# Designing a minibinder against a Streptomycetaceae peptidoglycan recognition domain

The site posed a problem of mixed chemistry. Greasy methionine and leucine side chains lay among acids and arginines, spread over helices and loops, so a binder had to cover nonpolar surface while accommodating charges of both signs. The target was a peptidoglycan recognition protein family domain-containing protein from Streptomycetaceae, possibly just one domain of it.

Target sequence: MWRPRLVLAVVCLPLAALMKWSSPAGDPGAASRAADPAGRPAAPRPYVVPRGVWGADEEMVREAPVRVDRVRAVFVHHTDHANGYDCADVPTMLRGLQRDHVLAEGWDDVGYNYVVDRCGTIYEGRGGDGVHAVRGAHTRGFNKQSVGIAALGTFDAGTYVPRAMLDAIAAVAAWQLTPGSDPHGRVRLTSTNDASRYPKGTTATFEVISGHRAGFETDCPGDALQAKLPAIRDEAERRRD

Starting 68-residue minibinder: MKKLIPKVKGYSIRPIDSDKDKKLLEKIKKKFKKEFGEEKLKELEKEVKEENLTDGELLFVIVMALME

The two are predicted to dock like this:
Amino acid sequence: MWRPRLVLAVVCLPLAALMKWSSPAGDPGAASRAADPAGRPAAPRPYVVPRGVWGADEEMVREAPVRVDRVRAVFVHHTDHANGYDCADVPTMLRGLQRDHVLAEGWDDVGYNYVVDRCGTIYEGRGGDGVHAVRGAHTRGFNKQSVGIAALGTFDAGTYVPRAMLDAIAAVAAWQLTPGSDPHGRVRLTSTNDASRYPKGTTATFEVISGHRAGFETDCPGDALQAKLPAIRDEAERRRD
Amino acid sequence: MKKLIPKVKGYSIRPIDSDKDKKLLEKIKKKFKKEFGEEKLKELEKEVKEENLTDGELLFVIVMALME
């Protein structure tokens, strides 16, 4: 083509150095407080690759995002990409994902709040002010009080799910869930959309960390990733201790 | 650009049917014109019309070209 690929590697800070700042701190004394779910702080923010670094097109954003006051649930997805990608190509894949979500689906921006690649890198999805959670377009009927975390790939039955990916999903969940939330708990959410598993106005009970299939008739996030949700909940709980 | 038009067939592309869609199309056409010139935009619009593609598909081709 007539346009050279943008060189996104001119970021002043090396990614490895930034990733060291996302390490959670364990407190053995805090882990012994069995009856203190309301007193637990949110886990530390992990390093998240910002939209500017992967080259999100802000002019493609159709409307400014709506802020979410409380993140009561996490919905885990897979993107249906082939798994054999090079992690250096993920920024290009995310630019394509934004294009497809806006132009084919008609959404205001990329629908997921976060995307995680097979190397365990966390990418900012739908953008806001960089501080507060925003309402995504990831789980029809249930976007208002949740974040969507997408695993880049396809994780049907029998597929290997990289440990780095599982750890990254758990890190985002532990950070984003409202303080006092229990990663092993359940939450009641009310459907805003008849196309979900639940007619509009119906209140349903969800695991705090659920797969997309809990809210919508879909195979997403794939049986292999769905089967890892208990491990993701364990790791998210550990990070909040 | 002619390489991009056949690639559109792999996508289910929505028509331009809302004010948001129309605003997006005009904004992205301006971005393309700034990068590649008005003559290139006219050529692309002609090719898309000759292939009986929609304005939504035109928008998709423009975005693909800008991503390269």

All structures were computer models, and effects on binding were predicted by evaluating those models, never measured. Each mutant was built on the best design so far, called the baseline, and compared with it. Every change was made in the binder.

## 1. F60E

The binder's F60, in helix 4, rested against the target's R99 and L103. For the F60E variant, the interface was predicted to bind worse. No reliable pose emerged. Glutamate might in principle have paired with R99, but losing a ring that covered leucine and the hydrocarbon stem of arginine probably mattered more.

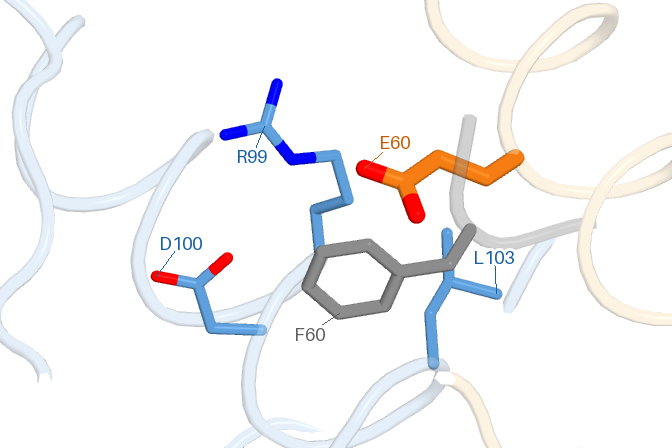
F60E near the target's R99, D100 and L103, with the old side chain gray, the new one orange and target residues blue. These views use one predicted model apiece and draw its polar contacts as dashes; a bond that most other predictions lack is treated as absent in the text.

## 2. S18W/E68Y

Both positions lay in loops: S18 grazed the target's R62, and the terminal E68 had no consistent contact. Upon S18W/E68Y, the complex was predicted to form less readily. The model could not place this mutant confidently, and the sparse original contacts did not explain why.

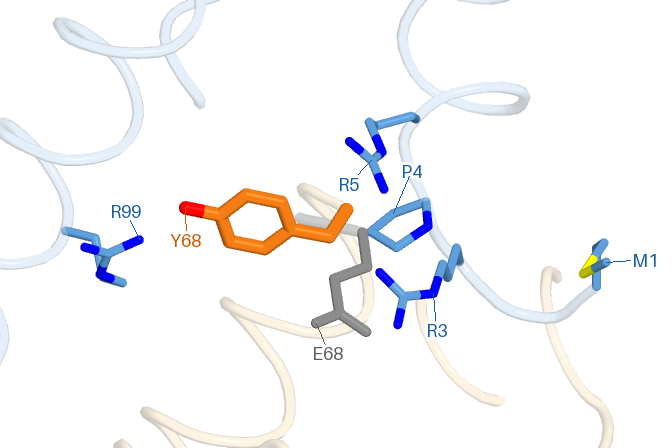
E68Y with the target's M1, R3, P4, R5 and R99.

## 3. A65K/E68W

Neither A65, in helix 4, nor E68 touched the target steadily. Seemingly, the A65K/E68W variant's predicted affinity was lower than the baseline's. Its pose was uncertain and the cause unclear. Both mutants with an aromatic last residue had now fared worse, but each carried a second change.

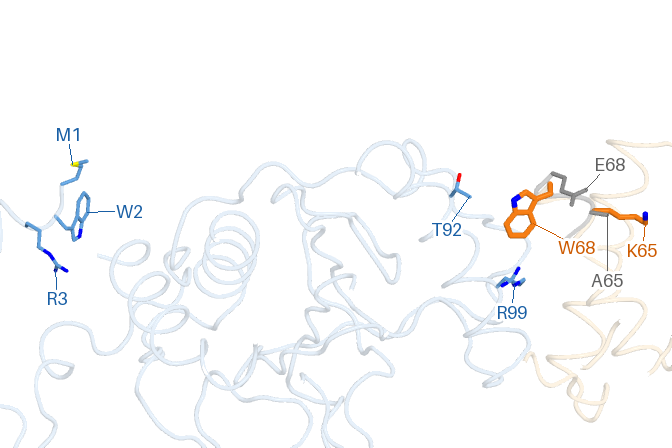
A65K/E68W with the target's M1, W2, R3, T92 and R99.

## 4. I28P/F36L

In helix 2, I28 brushed the target's D57 and M60, while F36 made no lasting contact. For the I28P/F36L variant, modelled binding was weaker, with no dependable pose. Proline lacks the backbone NH that a helix needs for hydrogen bonding and may have distorted this one, although F36L could also have disturbed the fold.

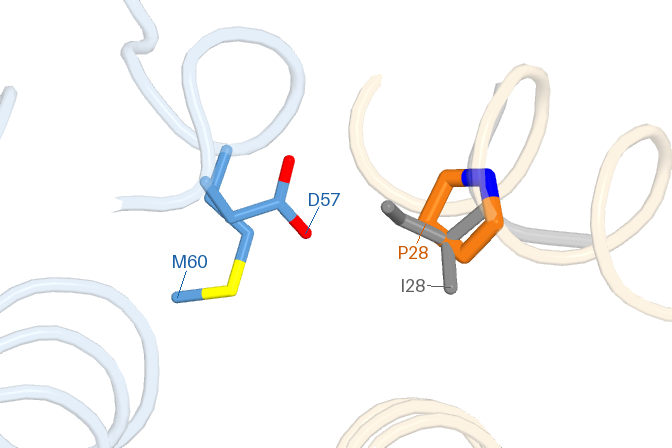
I28P laid onto the earlier design's pose, beside the target's D57 and M60.

## 5. F60R

This change again replaced the ring lying against the target's R99 and L103. Upon F60R, the complex was computed to form less readily. No convincing pose was found. Arginine might have been repelled by R99, but since both charges had fared worse here, loss of the nonpolar ring was the simpler inference.

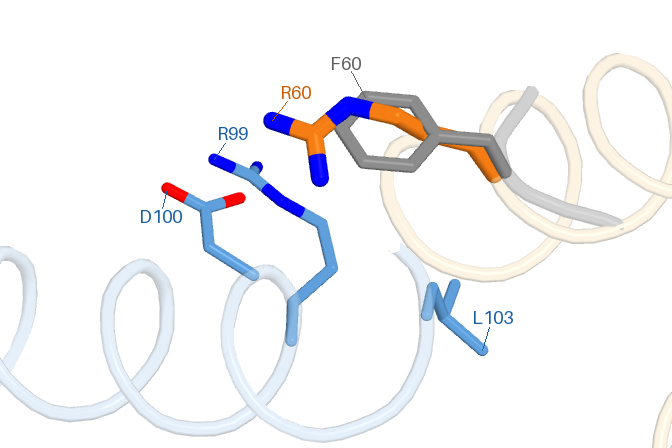
F60R laid onto the earlier design's pose, near the target's R99, D100 and L103.

## 6. L59V/F60Y

These helix 4 neighbours both touched the target's L103, and F60 also met R99. The L59V/F60Y variant's predicted affinity fell below the baseline's, and its placement was unreliable. Valine shortened one side chain while tyrosine added a hydroxyl to the other. Either could have spoiled a close nonpolar fit.

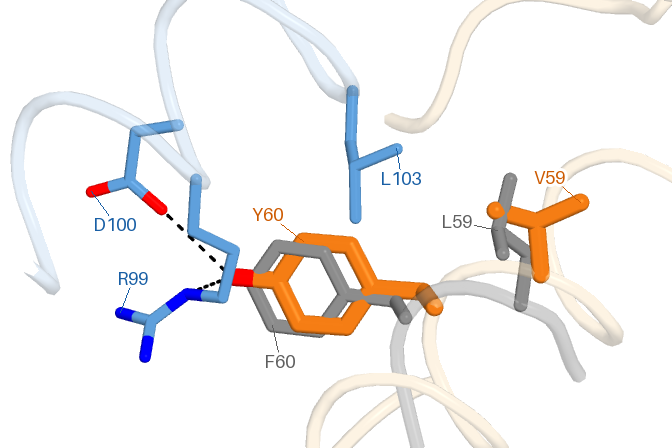
L59V/F60Y with the target's R99, D100 and L103.

## 7. K31P/F36W

K31, in helix 2, formed a salt bridge with the target's D57, whereas F36 had no steady partner. For the K31P/F36W variant, the interface was expected to bind worse. The model settled on no trustworthy pose. Proline removed a charge and may have bent the helix, but the bulkier tryptophan could have contributed. The starting design remained the baseline.

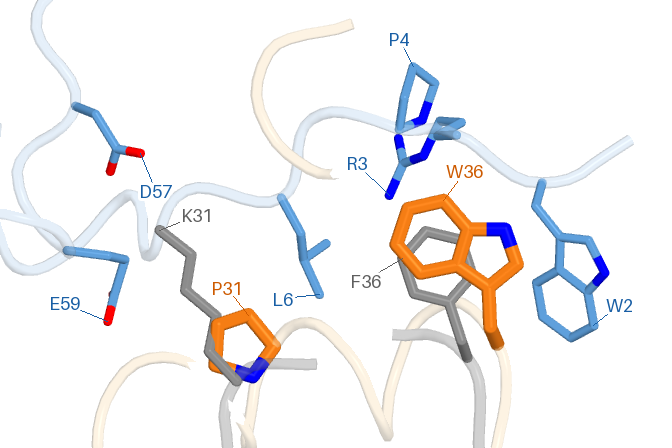
K31P/F36W with the target's W2, R3, P4, L6, D57 and E59.

## 8. G10H/R14H

G10, in helix 1, made no regular contact. The loop residue R14 lay against the target's A104, E105 and G106, close to the like charge of R62. Upon G10H/R14H, the complex was predicted to form far more readily, and this mutant became the baseline.

H10 only skimmed the target's W2. H14 stayed against A104 and G106 and made a backbone-to-backbone hydrogen bond with L103. Elsewhere, the binder's K27 gained a hydrogen bond to the target's V61 backbone, while the binder's Y11 lost one to R99. Mostly neutral histidine plausibly relieved repulsion from R62 and let the loop settle, though neither change was tested alone.

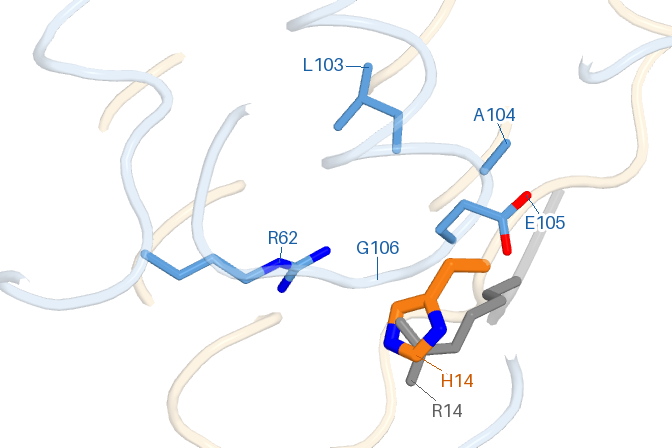
R14H, with the old binder laid onto the new pose, near the target's R62 and L103 through G106.

## 9. S12K/I13V

In the same loop, S12 lightly touched the target's L6 and A104, and I13 did likewise with L103 and A104. The S12K/I13V variant's computed affinity was higher than the baseline's, so both changes were kept. K12 lay along A104 and E105 and formed a salt bridge with E105, while V13 remained marginal. The new charge pair was the likelier reason, though it was not isolated here.

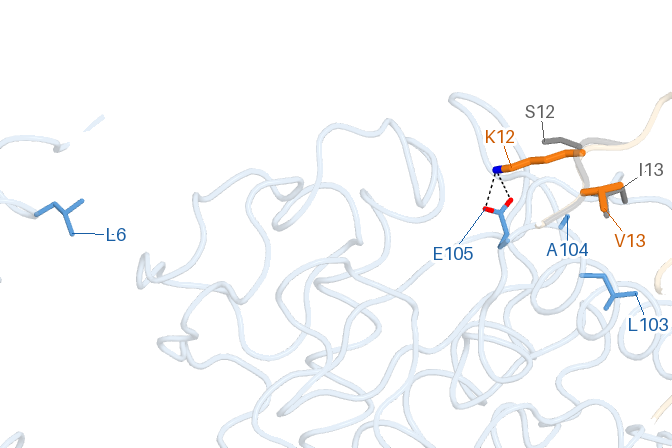
S12K/I13V with the target's L6, L103, A104 and E105.

## 10. F60W/V63E

F60 now contacted the target's R99, L103 and A104, and V63, one helical turn along, sat against M60, R99 and L103. For the F60W/V63E variant, predicted binding was much worse. This was despite W60 reaching D100 and hydrogen bonding to the L103 backbone, and the binder's K20 gaining contact with R62. The binder's E63 kept valine's neighbours but brought a negative charge onto greasy surface near the target's D57. That mismatch may have outweighed the added contacts, though tryptophan could have shared the blame.

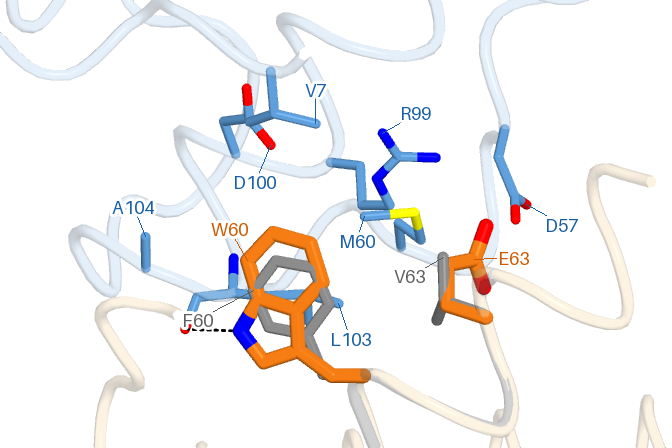
F60W/V63E, with the old binder laid onto the new pose, among the target's V7, D57, M60, R99, D100, L103 and A104.

## 11. K12W

K12 lay against the target's A104 and held the salt bridge with E105. Upon K12W, the modelled complex formed far less readily. Tryptophan gave up both partners and touched the target's V7 instead. This single change showed that position 12 mattered, probably because a long, flexible cation suited E105.

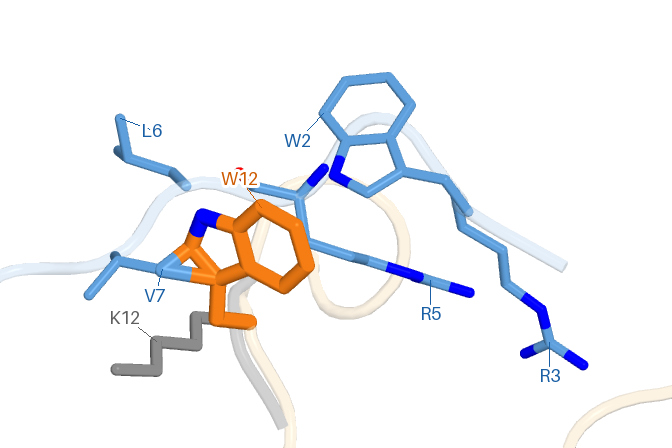
K12W, with the old binder laid onto the new pose, near the target's W2, R3, R5, L6 and V7.

## 12. K27R

K27, in helix 2, leaned on the target's E59 and hydrogen bonded to the backbones of E59 and V61. The K27R variant's predicted affinity exceeded the baseline's, and the change was carried forward. Arginine kept the same partners, so the contacts alone did not explain the gain. Its guanidinium group, with more hydrogen bond donors, may have spanned the backbone carbonyls better.

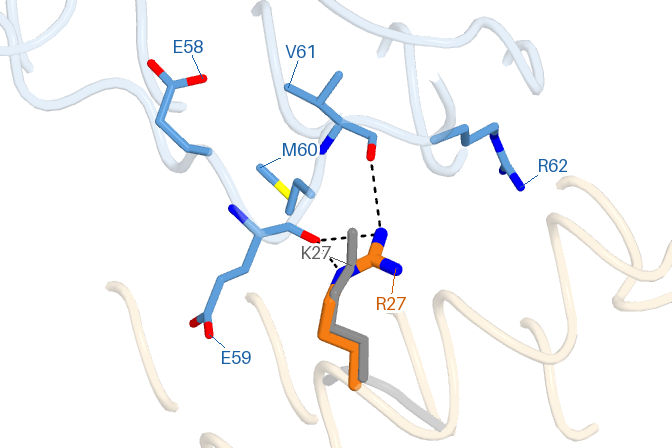
K27R with the target's E58, E59, M60, V61 and R62.

## 13. K31R/M64L

K31 by now paired with both D57 and E59 of the target, while M64, in helix 4, only grazed R99. For the K31R/M64L variant, the interface was predicted to bind better, making it the new baseline. R31 preserved both salt bridges, and L64 sat more firmly against R99. Arginine may have bridged the acids more effectively, or leucine may have covered the R99 stem better.

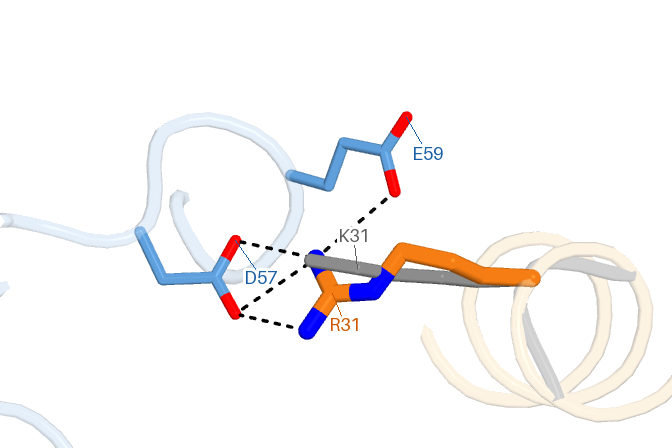
K31R, with the old binder laid onto the new pose, beside the target's D57 and E59.

## 14. K12Y/L64I

K12 touched the target's A104 and paired with E105, and L64 rested on R99. Upon K12Y/L64I, the complex was expected to form much less readily. Y12 retained A104 but lost the salt bridge, while I64 touched W2 as well as R99. The binder's H14 also lost contact with E105, and its F60 with R99. The missing charge pair echoed K12W, although isoleucine's branching may also have shifted helix 4.

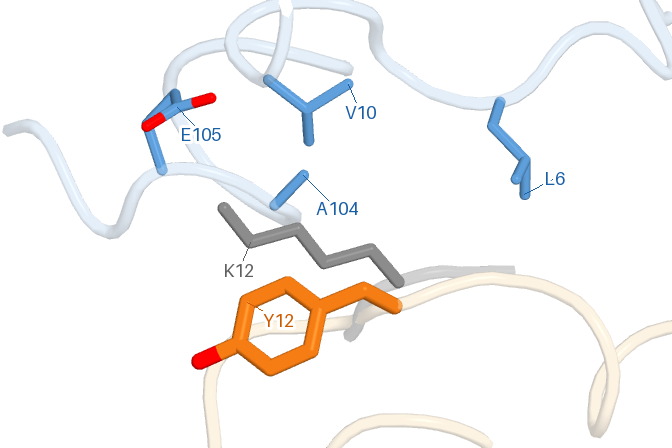
K12Y with the target's L6, V10, A104 and E105.

## 15. L24M/R31F

In helix 2, L24 sat against the target's M60 and R62, and R31 bridged D57 and E59. The L24M/R31F variant's predicted affinity was far below the baseline's, and no credible pose emerged. Phenylalanine could not pair with the acids, a likely cost, though the more flexible methionine may also have fitted poorly.

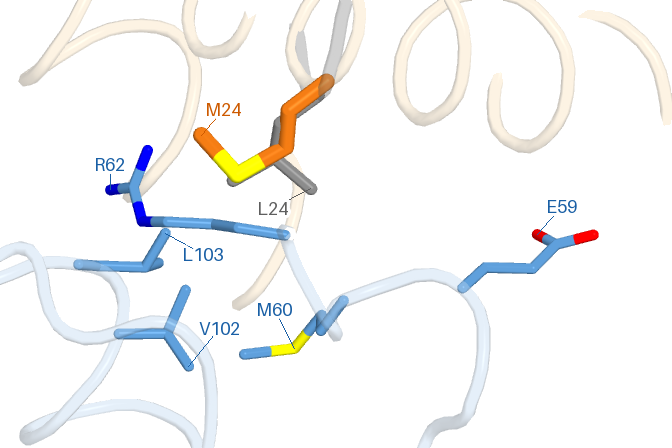
L24M laid onto the earlier design's pose, near the target's E59, M60, R62, V102 and L103.

## What the predictions favored

The best design was mutant 13, which carried G10H/S12K/I13V/R14H/K27R/K31R/M64L. It had a confidently modelled interface and was predicted to bind far better than the start.

Final sequence: MKKLIPKVKHYKVHPIDSDKDKKLLERIKKRFKKEFGEEKLKELEKEVKEENLTDGELLFVIVLALME

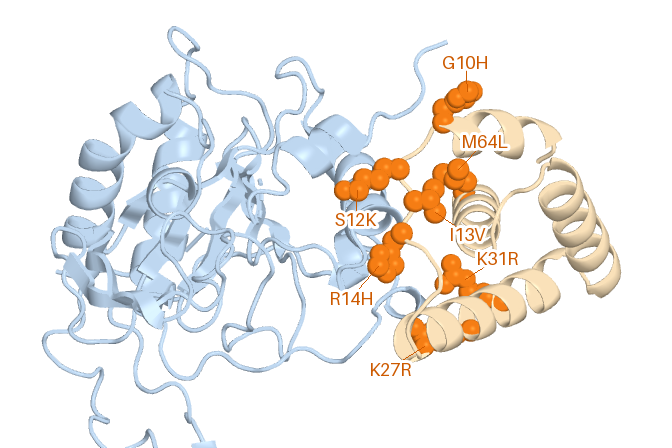
The final complex, with the target pale blue, the binder pale orange and side chains that differ from the start as orange spheres.

The predictions favored a nonpolar centre with matched charges around it. On helix 4, the binder's L59, F60, V63, L64 and M67 together covered the target's M60, L103, R95 and R99, and no mutant that replaced F60 improved on its baseline.

Helix 2 needed cations for the target's acidic stretch: R27 for the E59 and V61 backbone, and a basic residue at 31 for D57 and E59. The binder's L24 covered M60 and R62. Its K20, paired with E63 and D108, and its D21, paired with R62, were never varied. In the binder's loop, the models favored lysine at 12 for E105 and, less certainly, histidine over arginine at 14, near R62.

The features to avoid were charge at binder position 60 and aromatics at 12. On the evidence of paired changes only, so were an acid at 63, prolines in helix 2 and loss of the positive charge at 31.